The target was a GntR family transcriptional regulator from Anaerococcus.

Target sequence: MEDRSVNNEIRNFVAKNIINNFLKNGDKFYDKEFLINKFRVNPSYVDKTYQRLLDEDLIEAKSDYYYMKIDENKRNALIVEFANGYLNEFLKNMNSIGITNEGVYDFVSLRMNANG

Starting binder sequence: SGIAMHAKILMLGLMLVLQVQAKQGGAEQAAKQLKGVTKVVIKQARAEAKTEEEKEEAEEAVEEIEENKDEVQEELEEMAKEQKAAQ

Here is the predicted structure of the unmutated complex.
């Protein structure tokens, strides 16, 4: 199993556009030619991306096209998913220089109290 | 537990980001997002807790998260009213 795949790259692009409200519920989803050209991948990787987005219920098939299927709950879930991933990487890096998760918690808590 | 600590750090970070967005004029959107992301974080922390110790620690974290969220929520909603009145 690949550690990173083109499916993850395309999916991350789409998810960030959902988070940023560039892609809204009911919008026509990107067609295959656009994704092939943008990511320079073969068509089979684009098909895998469509299937993944369908499985996650982020798009739906209507007539000849795929359309965005987004609500507030899905957007918030994507926000938390990406924030958690960034936090995990941040904590990994801090741990590598000797800063514990408890140390990070204490530092952030001090910043909240000082601003409050 | 690592589950409880991760959830608390994540919520603190999200609340700080939303407070910054609110000060930049997006308080109404930030207030709505705070409600939604808090529900997701709490649900995930509870689902990940398996042992009785993890479940107890997760519930303690949830109580802390909810208390902090309520304080920030009230602040963001007041800012949103002020921003609407200024427009």
């Amino acid at each position: 199993m690949e550690d990173r795949s083109v499916n993850n790259e395309i999916r991350n692009f789409v998810a960030k556009n959902i988070i940023n409200n560039f892609l809204k519920n009911g919008d026509k989803f990107y067609d295959k030619e656009f994704l092939i050209n943008k990511f320079r991948v073969n068509p089979s990787y684009v098909d895998k991306t469509y299937q993944r987005l369908l499985d996650e219920d982020l798009i739906e098939a209507k007539s000849d096209y795929y359309y965005m299927k987004i609500d507030e709950n899905k957007r918030n879930a994507l926000i938390v998913e990406f924030a958690n991933g960034y936090l995990n990487e941040f904590l990994k890096n801090m741990n590598s220089i000797g800063i514990t998760n408890e140390g990070v918690y204490d530092f952030v808590s001090l910043r909240m109290n000082a601003n409050g | 537990s690592g589950i409880a600590m991760h959830a608390k750090i994540l919520m603190l970070g999200l609340m700080l980001v939303l407070q910054v967005q609110a000060k930049q004029g997006g308080a109404e959107q930030a207030a709505k997002q705070l409600k939604g992301v808090t529900k997701v974080v709490i649900k995930q922390a509870r689902a990940e807790a398996k042992t009785e110790e993890e479940k107890e620690e997760a519930e303690e974290a949830v109580e802390e998260i909810e208390e902090n969220k309520d304080e920030v929520q009230e602040e963001l909603e007041e800012m949103a009213k002020e921003q609407k009145a200024a427009q």

Every structure and every effect on binding described here came from computation, not experiment.

The first mutant of the binder, p.Met15Val with p.Gly36Gln, was predicted to bind far worse than the starting design, which served as the reference until bettered. Binder Met15 had rested against target Met112, while Gly36 had grazed target Asn76. The mutant could not be placed reliably, leaving the cause unresolved.

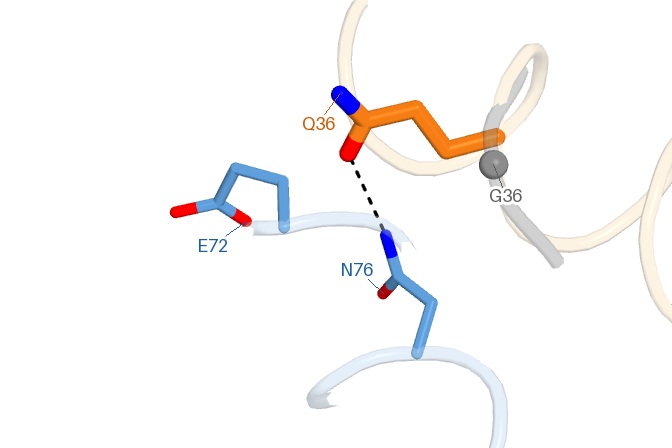
The p.Gly36Gln substitution near target Glu72 and Asn76, with the old side chain gray, the new orange and target residues blue. Only one of the repeated predictions is pictured each time, with dashes for its possible hydrogen bonds; some don't hold up in repeat predictions, and the text doesn't count them.

Pairing p.Met5Lys with p.Gln44Tyr had a strongly negative predicted effect. Met5, in the binder's first helix, had lain against target Asn101, Glu102 and Tyr105, whereas Gln44 scarcely reached target Val80. A charge may have suited the methionine site poorly, but no dependable complex emerged to show this.

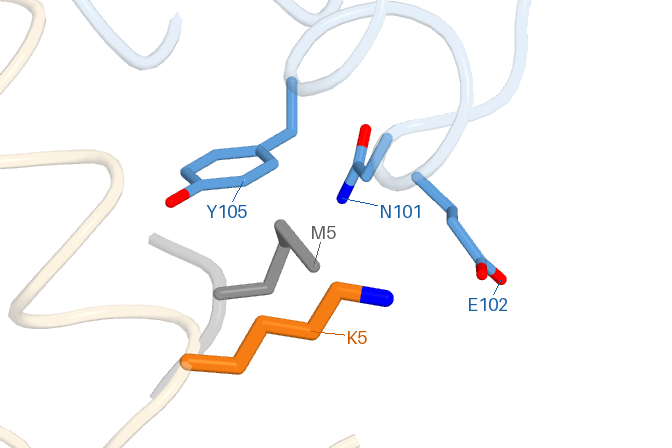
Binder p.Met5Lys beside target Asn101, Glu102 and Tyr105.

The mutant carrying p.Lys8Asn and p.Ile9Gln came out far behind in the prediction. Binder Lys8 had contacted target Tyr105, and Ile9 had nestled among target Leu87, Leu91, Asn101 and Tyr105. The new binding mode was uncertain, though polar glutamine plausibly matched this largely hydrophobic site badly.

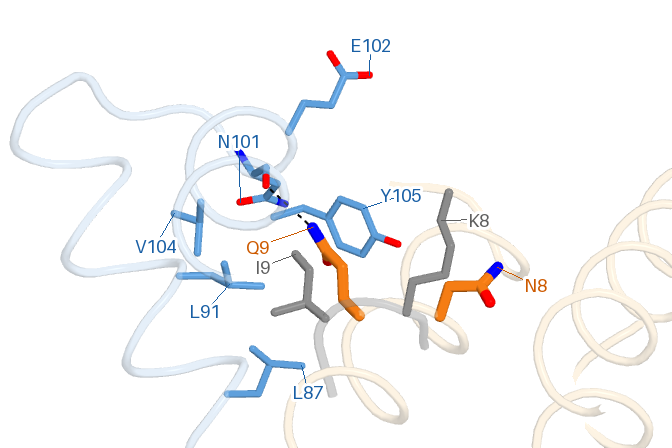
Binder p.Ile9Gln and p.Lys8Asn with target Leu87, Leu91, Asn101 and Tyr105.

Together, p.Leu12Trp and p.Met15Leu were expected to reduce affinity. Tryptophan kept the leucine's target partners, Tyr105, Val108, Ser109 and Met112, but binder positions 15 and 16 both lost their hold on Met112. The bulkier ring or the shorter reach of Leu15 may have loosened this patch.

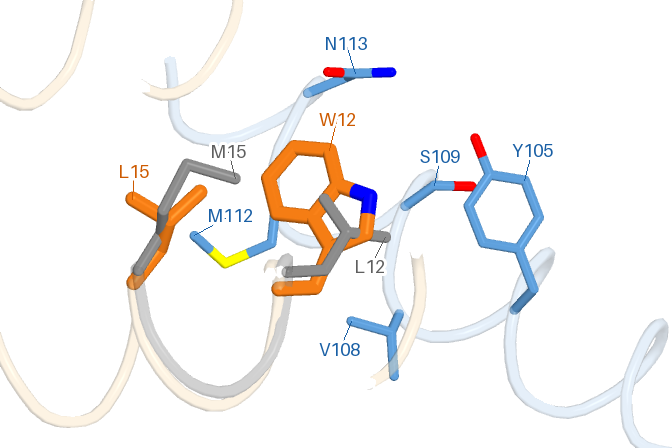
Binder p.Leu12Trp and p.Met15Leu with target Tyr105, Val108, Ser109 and Met112.

With p.His6Gln and p.Ile9Tyr, the design was expected to be a much weaker binder. His6 had only brushed target Leu87, Asn88 and Leu91, while Ile9 was well surrounded. Tyrosine was perhaps too large for the isoleucine site, although the modelled complex was too uncertain to tell.

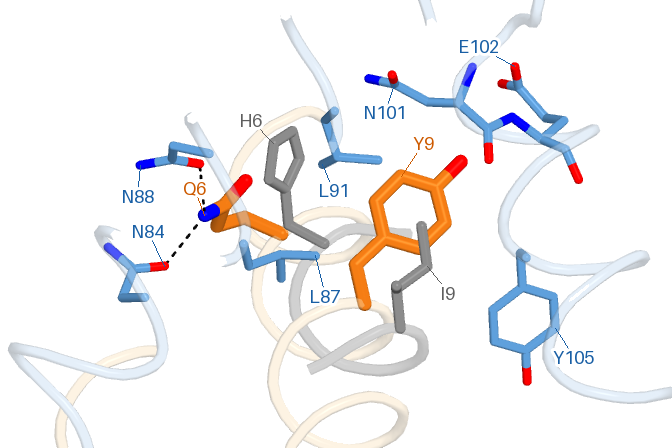
Binder p.Ile9Tyr and p.His6Gln near target Leu87, Asn88, Leu91 and Tyr105.

The predicted effect of p.Leu10Tyr with p.Lys32Arg was strongly negative. Binder Leu10 had fitted against target Ala83, Asn84 and Leu87, and Lys32 had no lasting target partner. This suggested crowding at position 10, but the mutant yielded no trustworthy arrangement to inspect.

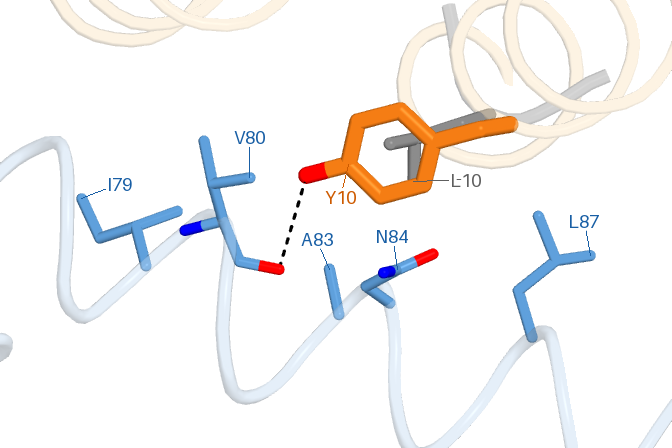
Binder p.Leu10Tyr with target Ala83, Asn84 and Leu87.

Combining p.Gln33Thr and p.Asn68Lys was expected to enhance affinity, and this mutant became the reference. In the binder's third helix, Asn68 had made no steady contact, whereas Lys68 lay along target Met112 and hydrogen-bonded to target Asn113. Lysine's long hydrocarbon stem and terminal amine plausibly suited both roles. Position 33 remained peripheral, and binder Val37 gained contact with target Ile79, but neither substitution was tested alone.

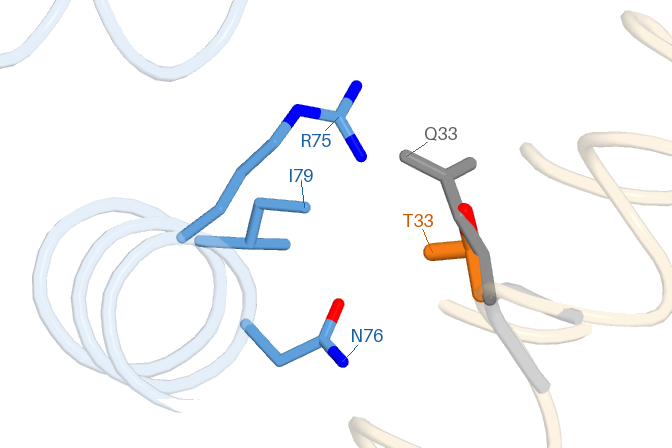
Binder p.Gln33Thr near target Arg75, Asn76 and Ile79.

A mutant bearing p.Val41Tyr and p.Lys68Val was predicted to bind much worse. It put a large ring where binder Val41 had met target Val80 and removed the amine that bonded to target Asn113. Either could have mattered, and its position on the target was unresolved.

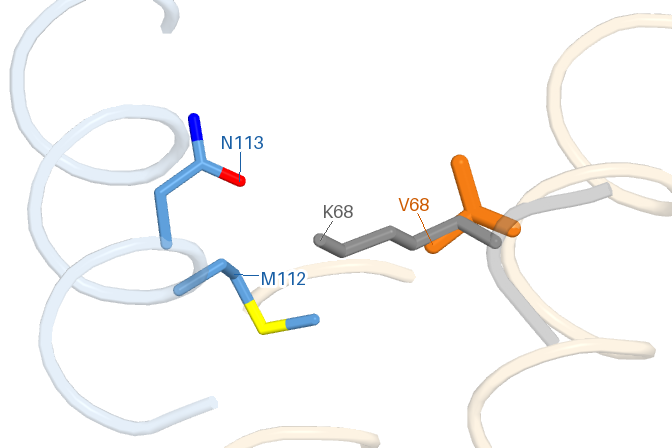
Binder p.Lys68Val beside target Met112 and Asn113.

The p.His6Asn and p.Lys68Leu pair came out behind in the prediction. In the current reference, binder His6 hydrogen-bonded to target Asn84 and Asn88, whereas the shorter asparagine made only glancing contacts. Leu68 still met target Met112 but could not bond to Asn113. Lost hydrogen bonding at either site was a likely explanation.

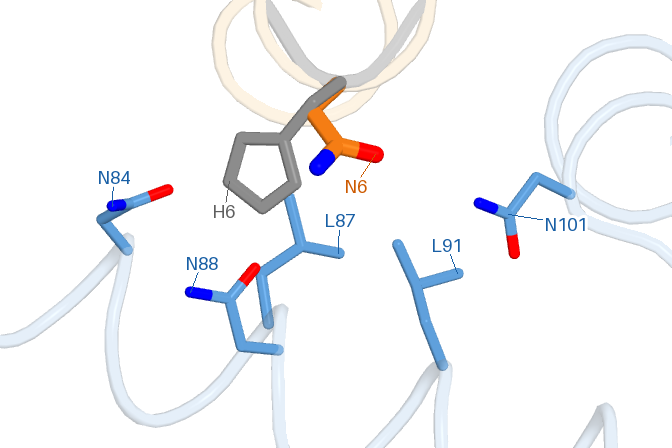
Binder p.His6Asn with target Asn84, Leu87, Asn88 and Leu91.

For p.Val37Ala with p.Glu64Asp, the predicted effect was negative. Val37, in the binder's second helix, had covered target Asn76, Ile79 and Val80, a surface that alanine hardly reached. Asp64 lost the hydrogen bond that Glu64 had made to target Tyr105. Both replacements appeared too short.

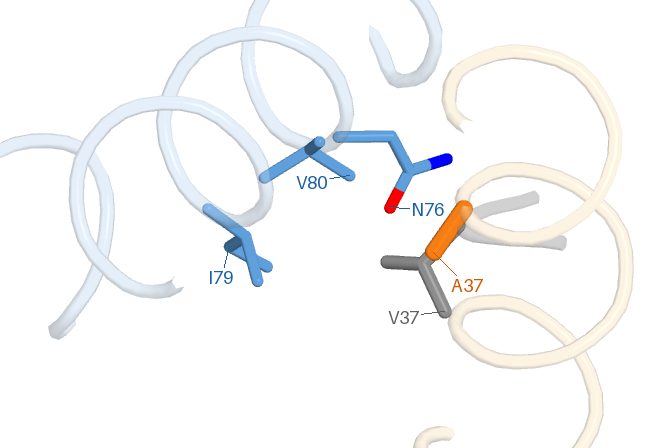
Binder p.Val37Ala facing target Asn76, Ile79 and Val80.

When p.Leu10Glu accompanied p.Glu64Asp, the design was expected to be a far weaker binder. The bond to target Tyr105 vanished again, and Glu10 kept target Asn84 and Leu87 but lost Ala83. Since the preceding mutant shared Asp64, a carboxylate in this partly hydrophobic site seemed costlier than trimming binder Val37.

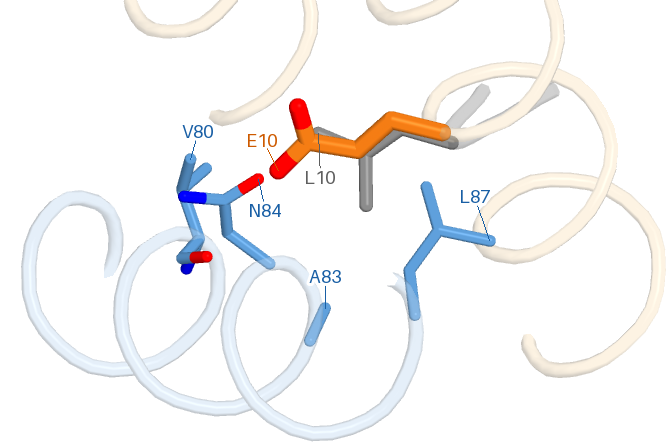
Binder p.Leu10Glu near target Val80, Ala83, Asn84 and Leu87.

The mutant with p.Gly2Glu and p.Leu16Met came out ahead in the prediction, and both substitutions were carried forward. Glu2 hydrogen-bonded to target Asn101, where glycine had offered no side chain. Met16 preserved contact with target Met112, and binder Ile9 additionally reached target Val104. The new bond plausibly helped, although the two contributions could not be separated.

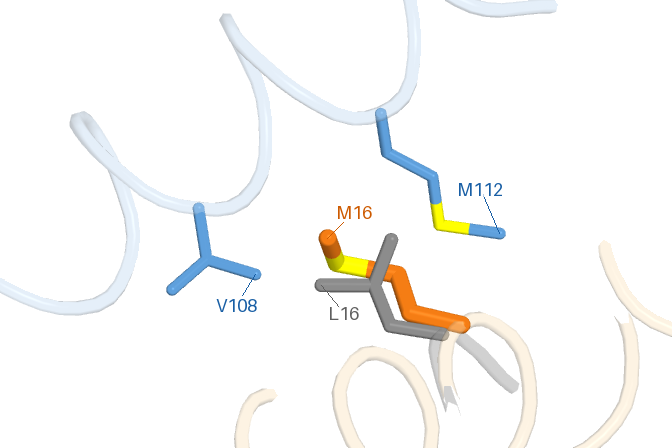
Binder p.Leu16Met beside target Val108 and Met112.

Introducing p.Glu2Gln and p.Val37Phe was expected to reduce affinity. Gln2 still bonded to target Asn101, and Phe37 retained the valine's partners, but binder Val40 lost contact with target Asn76. The ring may have displaced its neighbour, or the neutral amide may have made a poorer hydrogen bond.

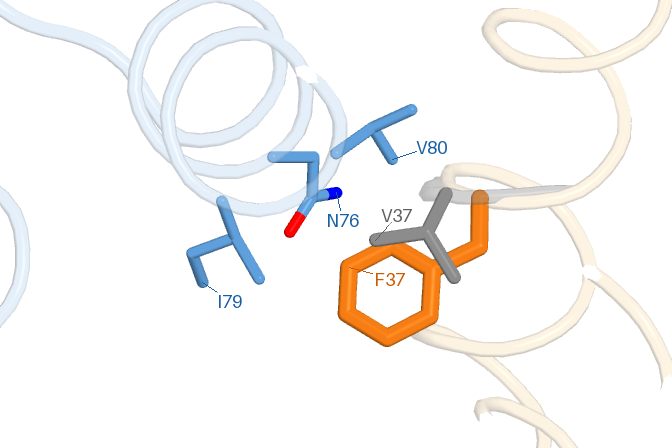
Binder p.Val37Phe with target Asn76, Ile79 and Val80.

The design containing p.Met15Gly and p.Glu64Phe was predicted to bind worse. Glycine gave up most of the contact with target Met112, while Phe64 leaned on target Tyr105 without hydrogen bonding. Binder Ile9 also lost target Leu91. The aromatic contact apparently did not compensate for these losses.

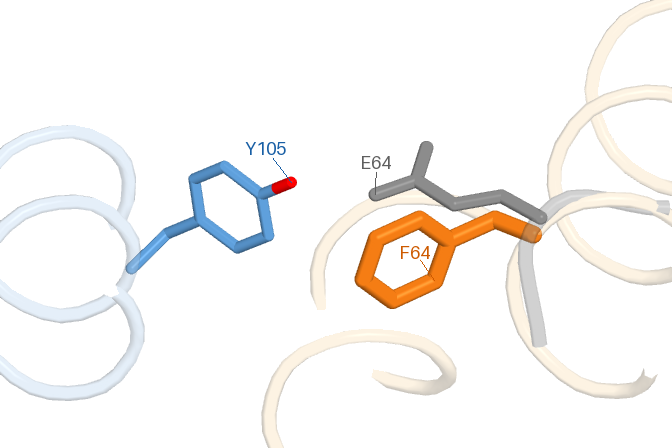
Binder p.Glu64Phe beside target Tyr105.

Substitutions p.Lys8Val and p.Leu14Phe had a negative predicted effect. Val8 still met target Tyr105, Phe14 firmed up the leucine's faint contacts with target Ile79 and Ala83, and binder Met16 reached target Arg111. However, binder Ile9 lost target Leu91 and Asn101, and Leu10 lost target Asn84, suggesting that gains further along the first helix came at the expense of more valuable contacts.

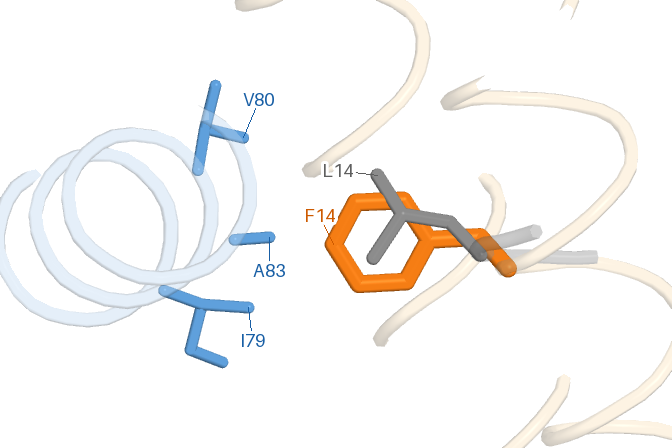
Binder p.Leu14Phe near target Ile79, Val80 and Ala83.

Joining p.Ile9Trp to p.Met16Val was expected to reduce affinity greatly. Tryptophan probably overfilled the isoleucine's site among target Leu87, Leu91, Val104 and Tyr105, and valine may have fallen short of target Met112. No credible complex was obtained to confirm either idea.

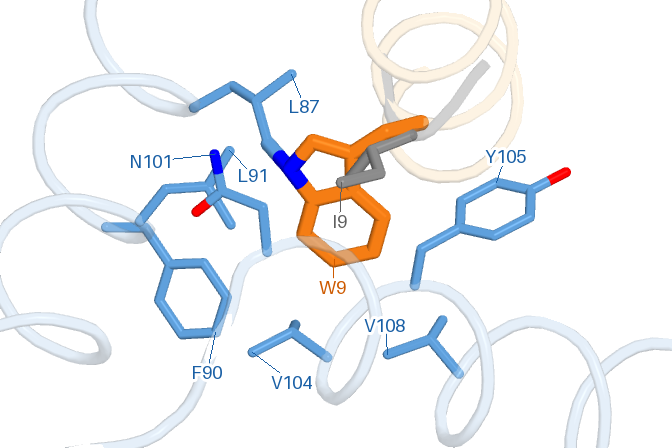
Binder p.Ile9Trp with target Leu87, Leu91, Val104 and Tyr105.

With p.Gly13Val and p.Ala45Leu, the design was predicted to bind better and became the reference. Neither original residue had engaged the target steadily. Val13 just skimmed target Val108, Leu45 found no lasting target partner, and binder Met16 gained target Arg111. These contacts explained little, so the larger hydrophobic side chains may instead have steadied the binder's own helices.

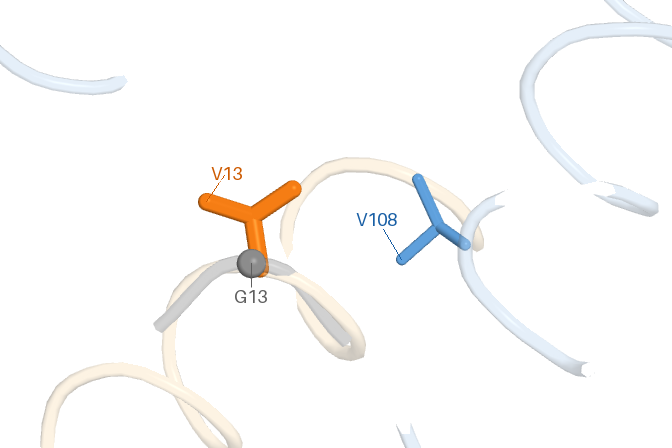
Binder p.Gly13Val beside target Val108.

This last reference was the best design overall and came out far ahead of the start in the prediction. It carried p.Gly2Glu, p.Gly13Val, p.Leu16Met, p.Gln33Thr, p.Ala45Leu and p.Asn68Lys.

Final binder sequence: SEIAMHAKILMLVLMMVLQVQAKQGGAEQAAKTLKGVTKVVIKQLRAEAKTEEEKEEAEEAVEEIEEKKDEVQEELEEMAKEQKAAQ

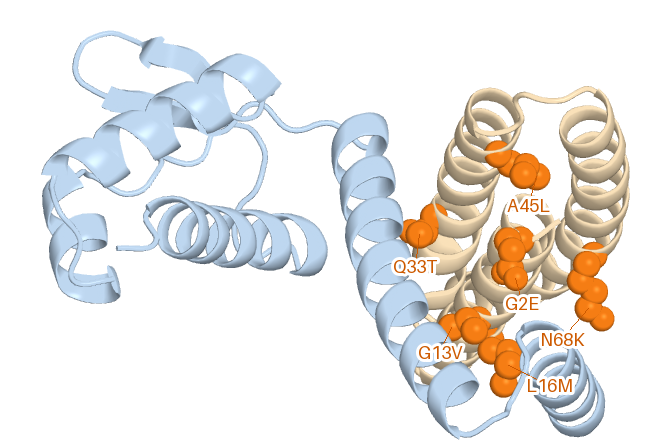
The final complex, with the target pale blue, the binder pale orange and side chains differing from the start as orange spheres.

The predictions favored a binder whose first helix laid hydrophobic, non-aromatic side chains along the target: Met5 against target Tyr105, Ile9 and Leu10 around target Leu87, and Leu12, Met15 and Met16 around target Met112. On the second helix, they favored valines at 37, 40 and 41 over target Val80. Polar side chains with sufficient reach completed the interface, with binder Glu2, His6, Glu64 and Lys68 hydrogen-bonding to target Asn101, Asn88, Tyr105 and Asn113, respectively, and binder Lys23 to the backbone of target Asn115.

Because substitutions came in pairs, preferences at single positions remained inferences. Predicted gains came from mutants that preserved the hydrophobic contacts while altering previously idle positions. The changes to avoid appeared to be aromatic residues at binder positions 9, 10, 12, 37 and 41, polar or charged residues at 5, 9 and 10, shorter side chains at 15 and 37, and loss of the hydrogen bonds at 6, 64 and 68.